# Substitutions in a minibinder against beta-phosphoglucomutase

The target is a bacterial beta-phosphoglucomutase.

Target sequence: MKEYQAYLFDMDGTLVNSEPLKGMALAQACNDYGAKVDFNIYKEVMGESWPVVTGHFFHQAGISPELAEFNTYFRAHYEALLAKQLELNEGAKEYLLALKQQGKICGVVSSAATWMVENILQSLDLNDMFDVVITQEHVTKHKPDPEAYFLALEHLNLDADSTVIFEDSAAGVAAGVETGCDVVAIHHEFNGKNDLSGAILQIDRYQQVNELSGTL

Starting binder sequence: NLPDITDEERQYMEELADYYKRKIRESGGSERDKYVSLFEAQARNFMKGQGIPESSSALALLERLLDELRQ

Here is the predicted structure of the unmutated complex.
């Protein structure tokens, strides 16, 4: 890896361990309809759109709920799980602190709604860590479209050549690569079906960035 | 006068169909009838929950997606 000025992070699965919690909340929402499903079925559709994710759970659960009502149950369960169990991924806090100590620019670029991103950043005491925060409502075209990453670059007045992107999903990696930024992909238990091959480096934990590249 | 679904609603139905196309492909086609029936049930339930009438525009979309799954 070369030396960068800016470090842009996807949030879910990239900075935080939220993807298993999302699977749990989906399963708990199915349980509100009397159906039990293994939350690990989320591994088959992680990183895909909400119609695919919910369609998969409805299929496996044998239910056909009204989507708006299901989403209300899901949100309540997910917020409760985030409040109790959300953590930064291994080495993420130390990595962010090291970047800030070196005067690097840090940003979040998330497909999640603004309320969810703000909740997560507040709960982890990260509100002052990021120079830009791009969320679902800031763009009209979503990952794998690069719009959100381009918007972050525009806000920071930086080009792709000085910026690295961290992602955990096929859609996110595709979006990042299309901007011309280098992309670092992060493995975890829930993204095994995501194609990460466009990334210049693939890691399991943030300490590996320096271990494998000799830089931040 | 029949623009009776939003772009968001159209996208939801199209992405749900893509999921079931994948399930059919993964089964080698052996479970096609099952997945077509599941898609149709979920799509019609979505339309009903959104208050989308079975108009020519919404019905045409549903019919097109069903035809794609049956191929």

Every structure and outcome described here is a computed prediction, and none is a laboratory measurement.

1. With P to E at position 53, the binder is predicted to end up binding better. This binder loop position makes no steady contact with the target as either proline or glutamate. The substitution frees the backbone and adds a negative charge, but the contacts do not explain the gain. The variant becomes the parent sequence.

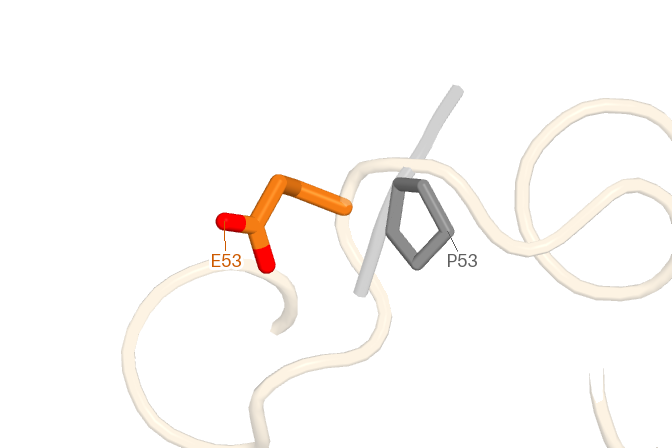
P to E at position 53, with the old side chain gray and the new one orange; target residues, blue in the close-ups, are too distant to be drawn here. These views use one predicted model apiece and draw its polar contacts as dashes; the text follows the consensus of the predictions, so the two can differ.

2. The predicted effect of Y to F at position 35 together with P to F's reverse, F to P at position 46, is a large drop in binding. In the parent's second helix, Y35 rests against target H59 and F46 against target L67. The variant cannot be placed on the target with confidence. Proline removes an aromatic ring and tends to break helices, making it a plausible cause, though the two substitutions are not separated. Neither is kept.

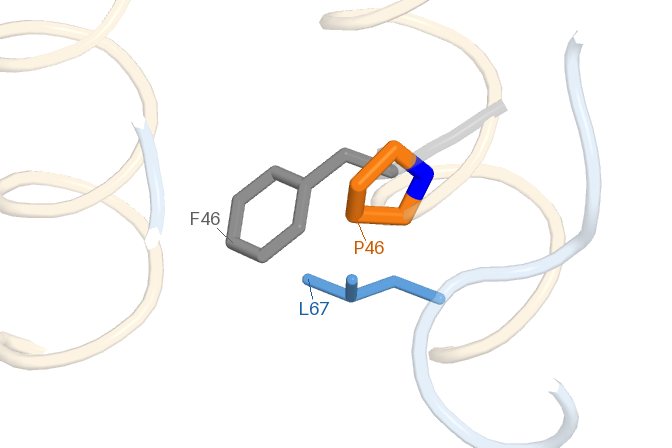
F to P at position 46, with target L67.

3. I to L at position 5, compared with the parent sequence, is predicted to preserve affinity. These similar hydrophobic side chains occupy a binder loop, and neither engages the target steadily. The parent keeps isoleucine.

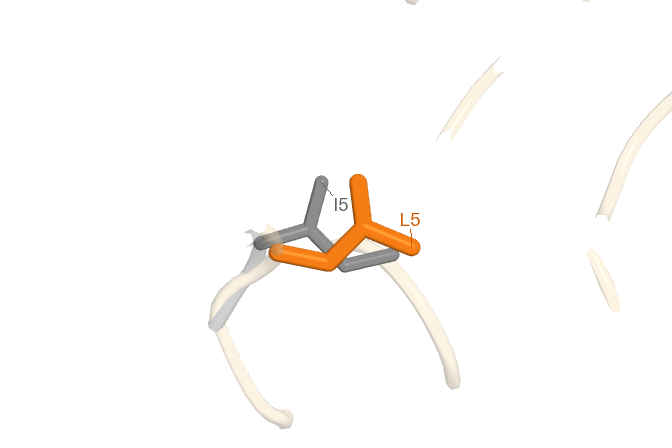
I to L at position 5, with no target residue near enough to draw.

4. What R to E at position 10 does, in the prediction, is leave binding about as it was. The position lies in the binder's first helix and has no lasting target contact before or after, which probably explains why a charge reversal is tolerated. Arginine stays.

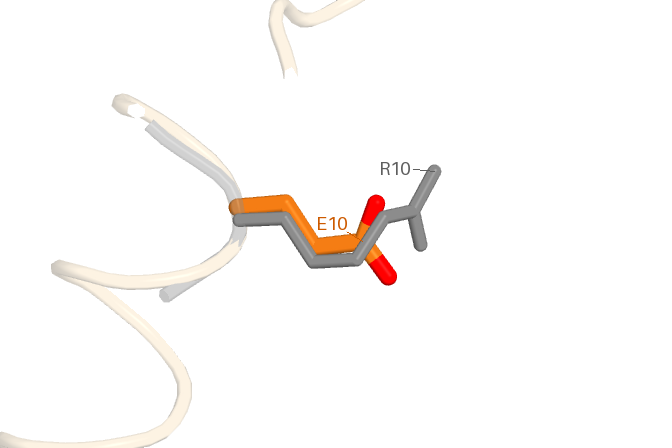
R to E at position 10, with no target residue within drawing range.

5. Against the parent sequence, Y to Q at position 12 combined with Y to E at position 19 likely loses heavily on binding. Both tyrosines belong to the binder's first helix. Y12 lies against target P51 and L67, while Y19 covers target V52, G55 and H56 and hydrogen-bonds to H56 and H59. No reliable binding arrangement emerges for the variant. Flexible polar side chains probably cannot replace these broad rings, though the share of each substitution is unknown. Both are discarded.

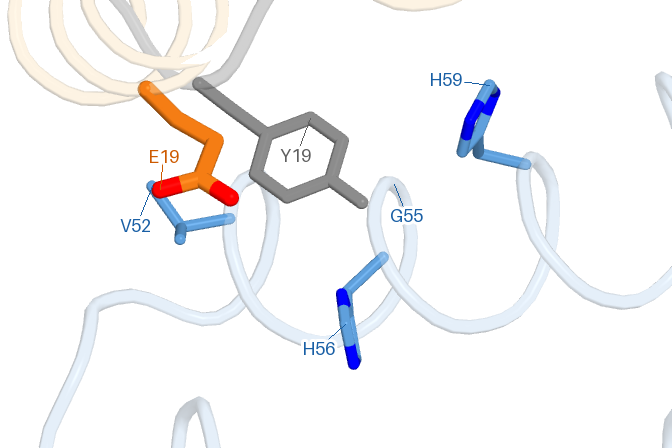
Y to E at position 19, with target V52, G55, H56 and H59.

6. For the variant with Y to F at position 12 and Y to V at position 20, binding probably deteriorates. Binder F12 retains the contacts with target P51 and L67. In the same helix, V20 lacks the contact that Y20 makes with target H59, and elsewhere binder F46 loses its contact with target L67. Valine's short reach is a possible cause, but this pair alone cannot establish it. The parent is unchanged.

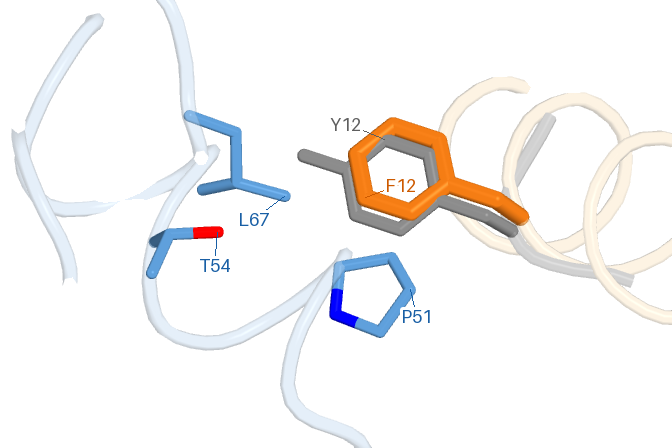
Y to F at position 12, with target P51, T54 and L67.

7. With L to S at position 2 and F to Y at position 46, the binder is expected to bind better. Position 2 is in a binder loop and holds no steady target contact with either residue. Binder Y46 leans on target L67 just as phenylalanine does, and no hydrogen bond to the target appears for its hydroxyl. The contacts leave the gain unexplained, and neither substitution can take sole credit. Both enter the parent sequence.

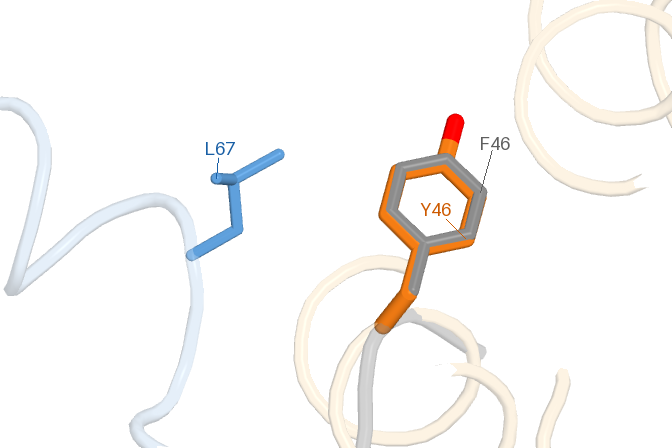
F to Y at position 46, with target L67.

8. The computed effect of Y to I at position 35 is weaker binding. Isoleucine does not maintain the tyrosine's contact with target H59. Binder Y19 now presses against that histidine but loses its hydrogen bond to it, and binder Q42 gains contact with target S64. These adjustments apparently do not make up for the missing ring, so Y35 is retained.

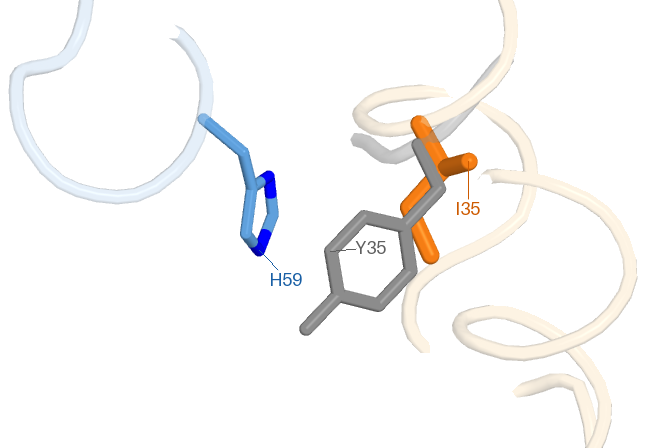
Y to I at position 35, with target H59.

9. Y to F at position 12, compared with the parent sequence, is predicted to leave affinity much the same. Either ring sits against target P51 and L67, nonpolar side chains well suited to an aromatic partner, so the hydroxyl seems dispensable in this arrangement. This points to valine at binder position 20 as the likelier cause of the loss in variant 6. The parent keeps Y12.

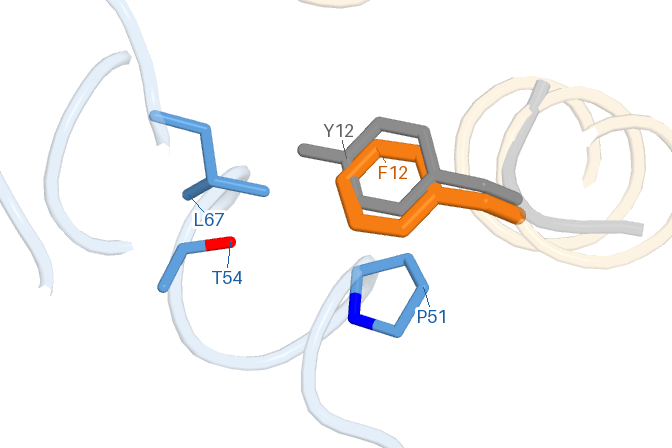
Y to F at position 12, with target P51, T54 and L67.

10. What Y to K at position 19 does is sharply reduce predicted binding. The binder gives up a ring that covers target V52, G55 and H56, along with hydrogen bonds to H56 and H59, and its placement becomes uncertain. Lysine is long and can donate hydrogen bonds, but it probably lacks the flat surface this patch favors. The substitution is dropped.

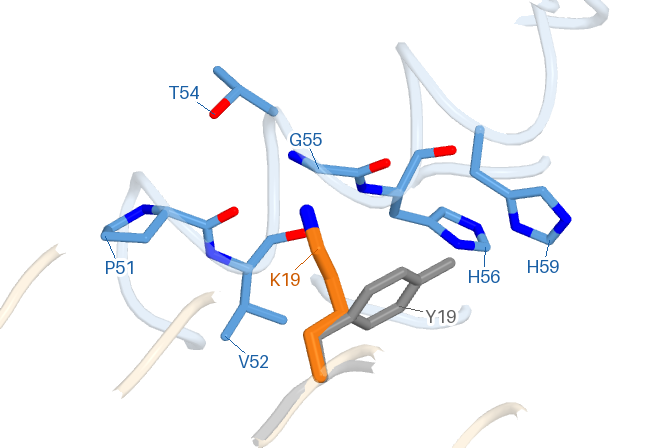
Y to K at position 19, laid onto the earlier design's pose, with target P51, V52, T54, G55, H56 and H59.

11. Against the parent sequence, Y to N at position 20 likely loses on binding by a wide margin. In this parent, binder Y20 contacts target H59 and hydrogen-bonds to the backbone of target G55, whereas asparagine sustains no target contact. Binder K34 comes to touch H59 and binder Y35 gains a hydrogen bond to it, while binder Y19 loses its own. Like valine, asparagine appears too short to do the tyrosine's work. Y20 remains.

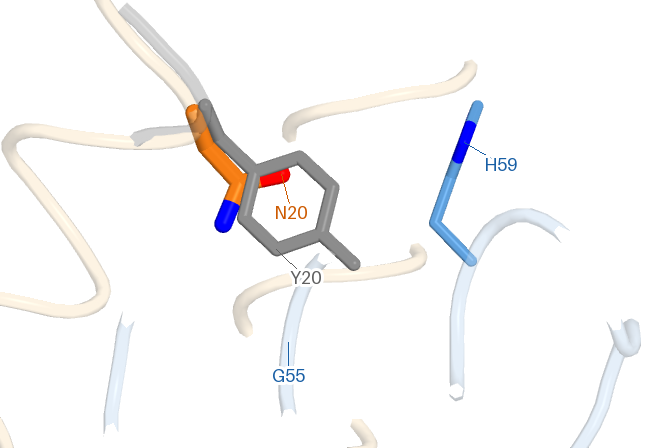
Y to N at position 20, with target G55 and H59.

12. For the variant with Y to L at position 19, binding probably deteriorates severely. No dependable arrangement on the target is found. Leucine could in principle pack against target V52, but it has neither a ring to spread over G55 and H56 nor a hydroxyl for the histidines. Taken with the lysine result, this suggests that neither length nor hydrophobicity is sufficient here. Tyrosine is kept.

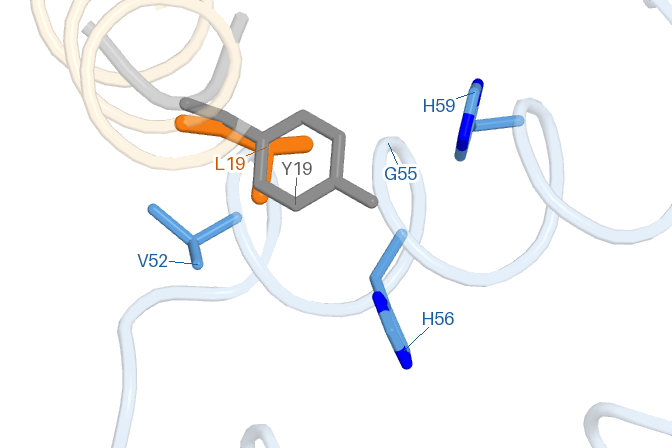
Y to L at position 19, with target V52, G55, H56 and H59.

13. With Q to I at position 42, the binder ends up with better predicted binding. In the binder's second helix, glutamine contacts target F58, whereas isoleucine settles against target G55 and H59, and the binder shifts on the target. Binder Y12 gains hydrogen bonds to target T54 and to the backbone of P51 and G55. Binder Y19 gives up its contacts with G55 and H56, including the hydrogen bond to H56. Glycine leaves room on a helix surface, and a compact nonpolar side chain may fit there well, although the gain could also come from the wider rearrangement. The variant becomes the parent sequence.

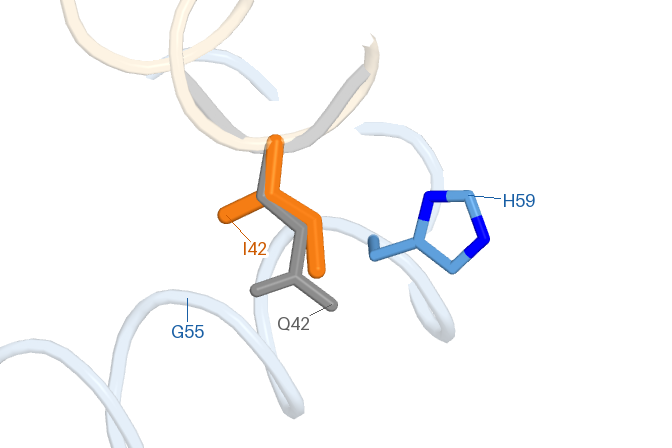
Q to I at position 42, with the old binder laid onto the new pose and target G55 and H59 drawn.

14. The modelled effect of Y to L at position 46 is much weaker binding. Binder Y46 rests on target L67, and with leucine in its place the complex is no longer predicted with confidence. Leucine is nonpolar and favors helices, so the result suggests a need for the size or shape of a ring. This also fits the tolerance of phenylalanine and the loss in the proline-containing variant. Y46 stays.

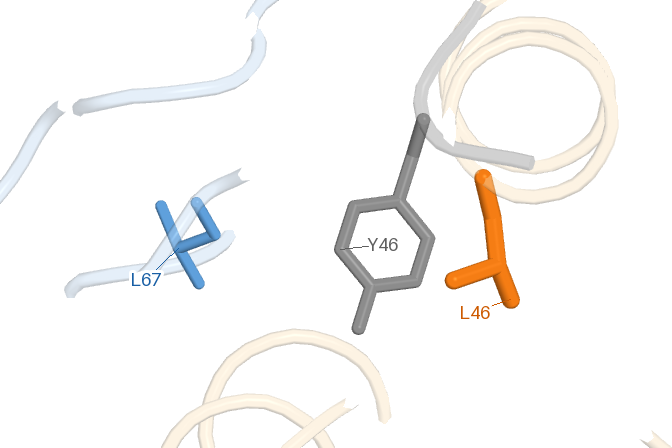
Y to L at position 46, laid onto the earlier design's pose, with target L67.

15. Y to K at position 19, compared with the current parent sequence, is predicted to reduce affinity greatly. After the shift, binder Y19 lies against target E48 and V52. Lysine might pair with the glutamate, yet the variant again has no well-defined placement. The ring thus appears to matter even without its hydrogen bonds to the histidines. The substitution is not carried forward.

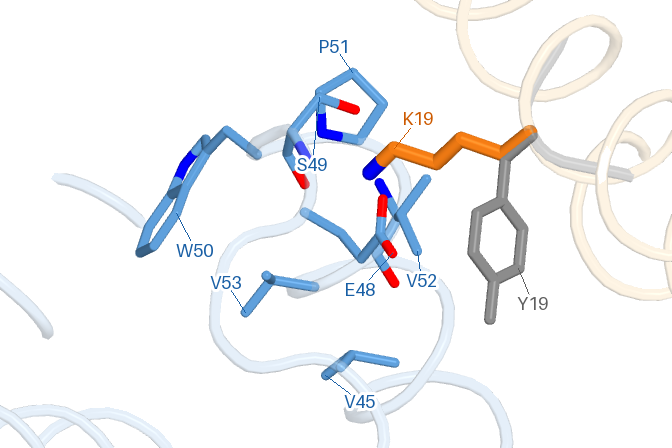
Y to K at position 19, laid onto the earlier design's pose, with nearby target residues including E48, P51 and V52.

The best design is variant 13, which carries L to S at position 2, Q to I at position 42, F to Y at position 46 and P to E at position 53. It is predicted to bind far better than the starting binder, and its interface is modelled with confidence.

Final binder sequence: NSPDITDEERQYMEELADYYKRKIRESGGSERDKYVSLFEAIARNYMKGQGIEESSSALALLERLLDELRQ

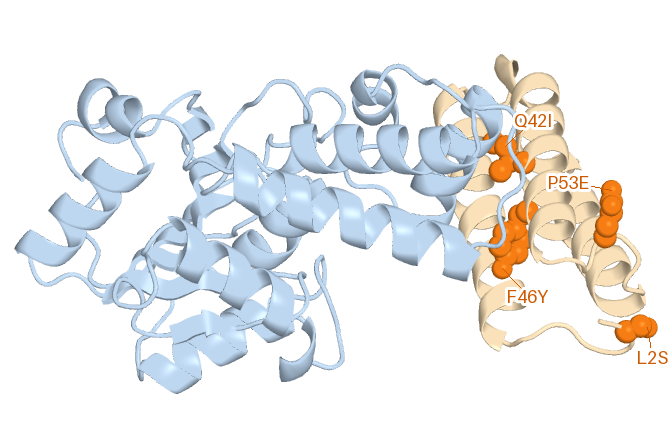
The whole final complex, with the target pale blue, the binder pale orange and the side chains that differ from the start as orange spheres.

The predictions favor a binder that lays two helices over the target surface formed by P51, V52, G55, H59 and L67. They favor tyrosine at binder position 19 against target V52, an aromatic ring at position 46 against target L67, and isoleucine over glutamine at position 42 against target G55 and H59. Position 12 suits a ring against target P51 and L67. Phenylalanine serves before the shift, but the hydrogen bonds that Y12 gains afterward argue for tyrosine.

Several supporting contacts are not tested by substitution. Binder E15 and L16 touch target P51, L16 also meets V52, and binder L38 rests on target H59. Binder R22 forms a salt bridge with target E48, while binder N45, K48 and Q50 engage the target stretch from I63 to L67 through hydrogen bonds or packing.

The predictions disfavor replacing the rings at binder positions 19 and 46 with the aliphatic or charged side chains tried there, and proline in the second helix is suspect. They also disfavor smaller residues at positions 20 and 35, although those tyrosines are tested only before the shift and make no steady target contact in the final complex.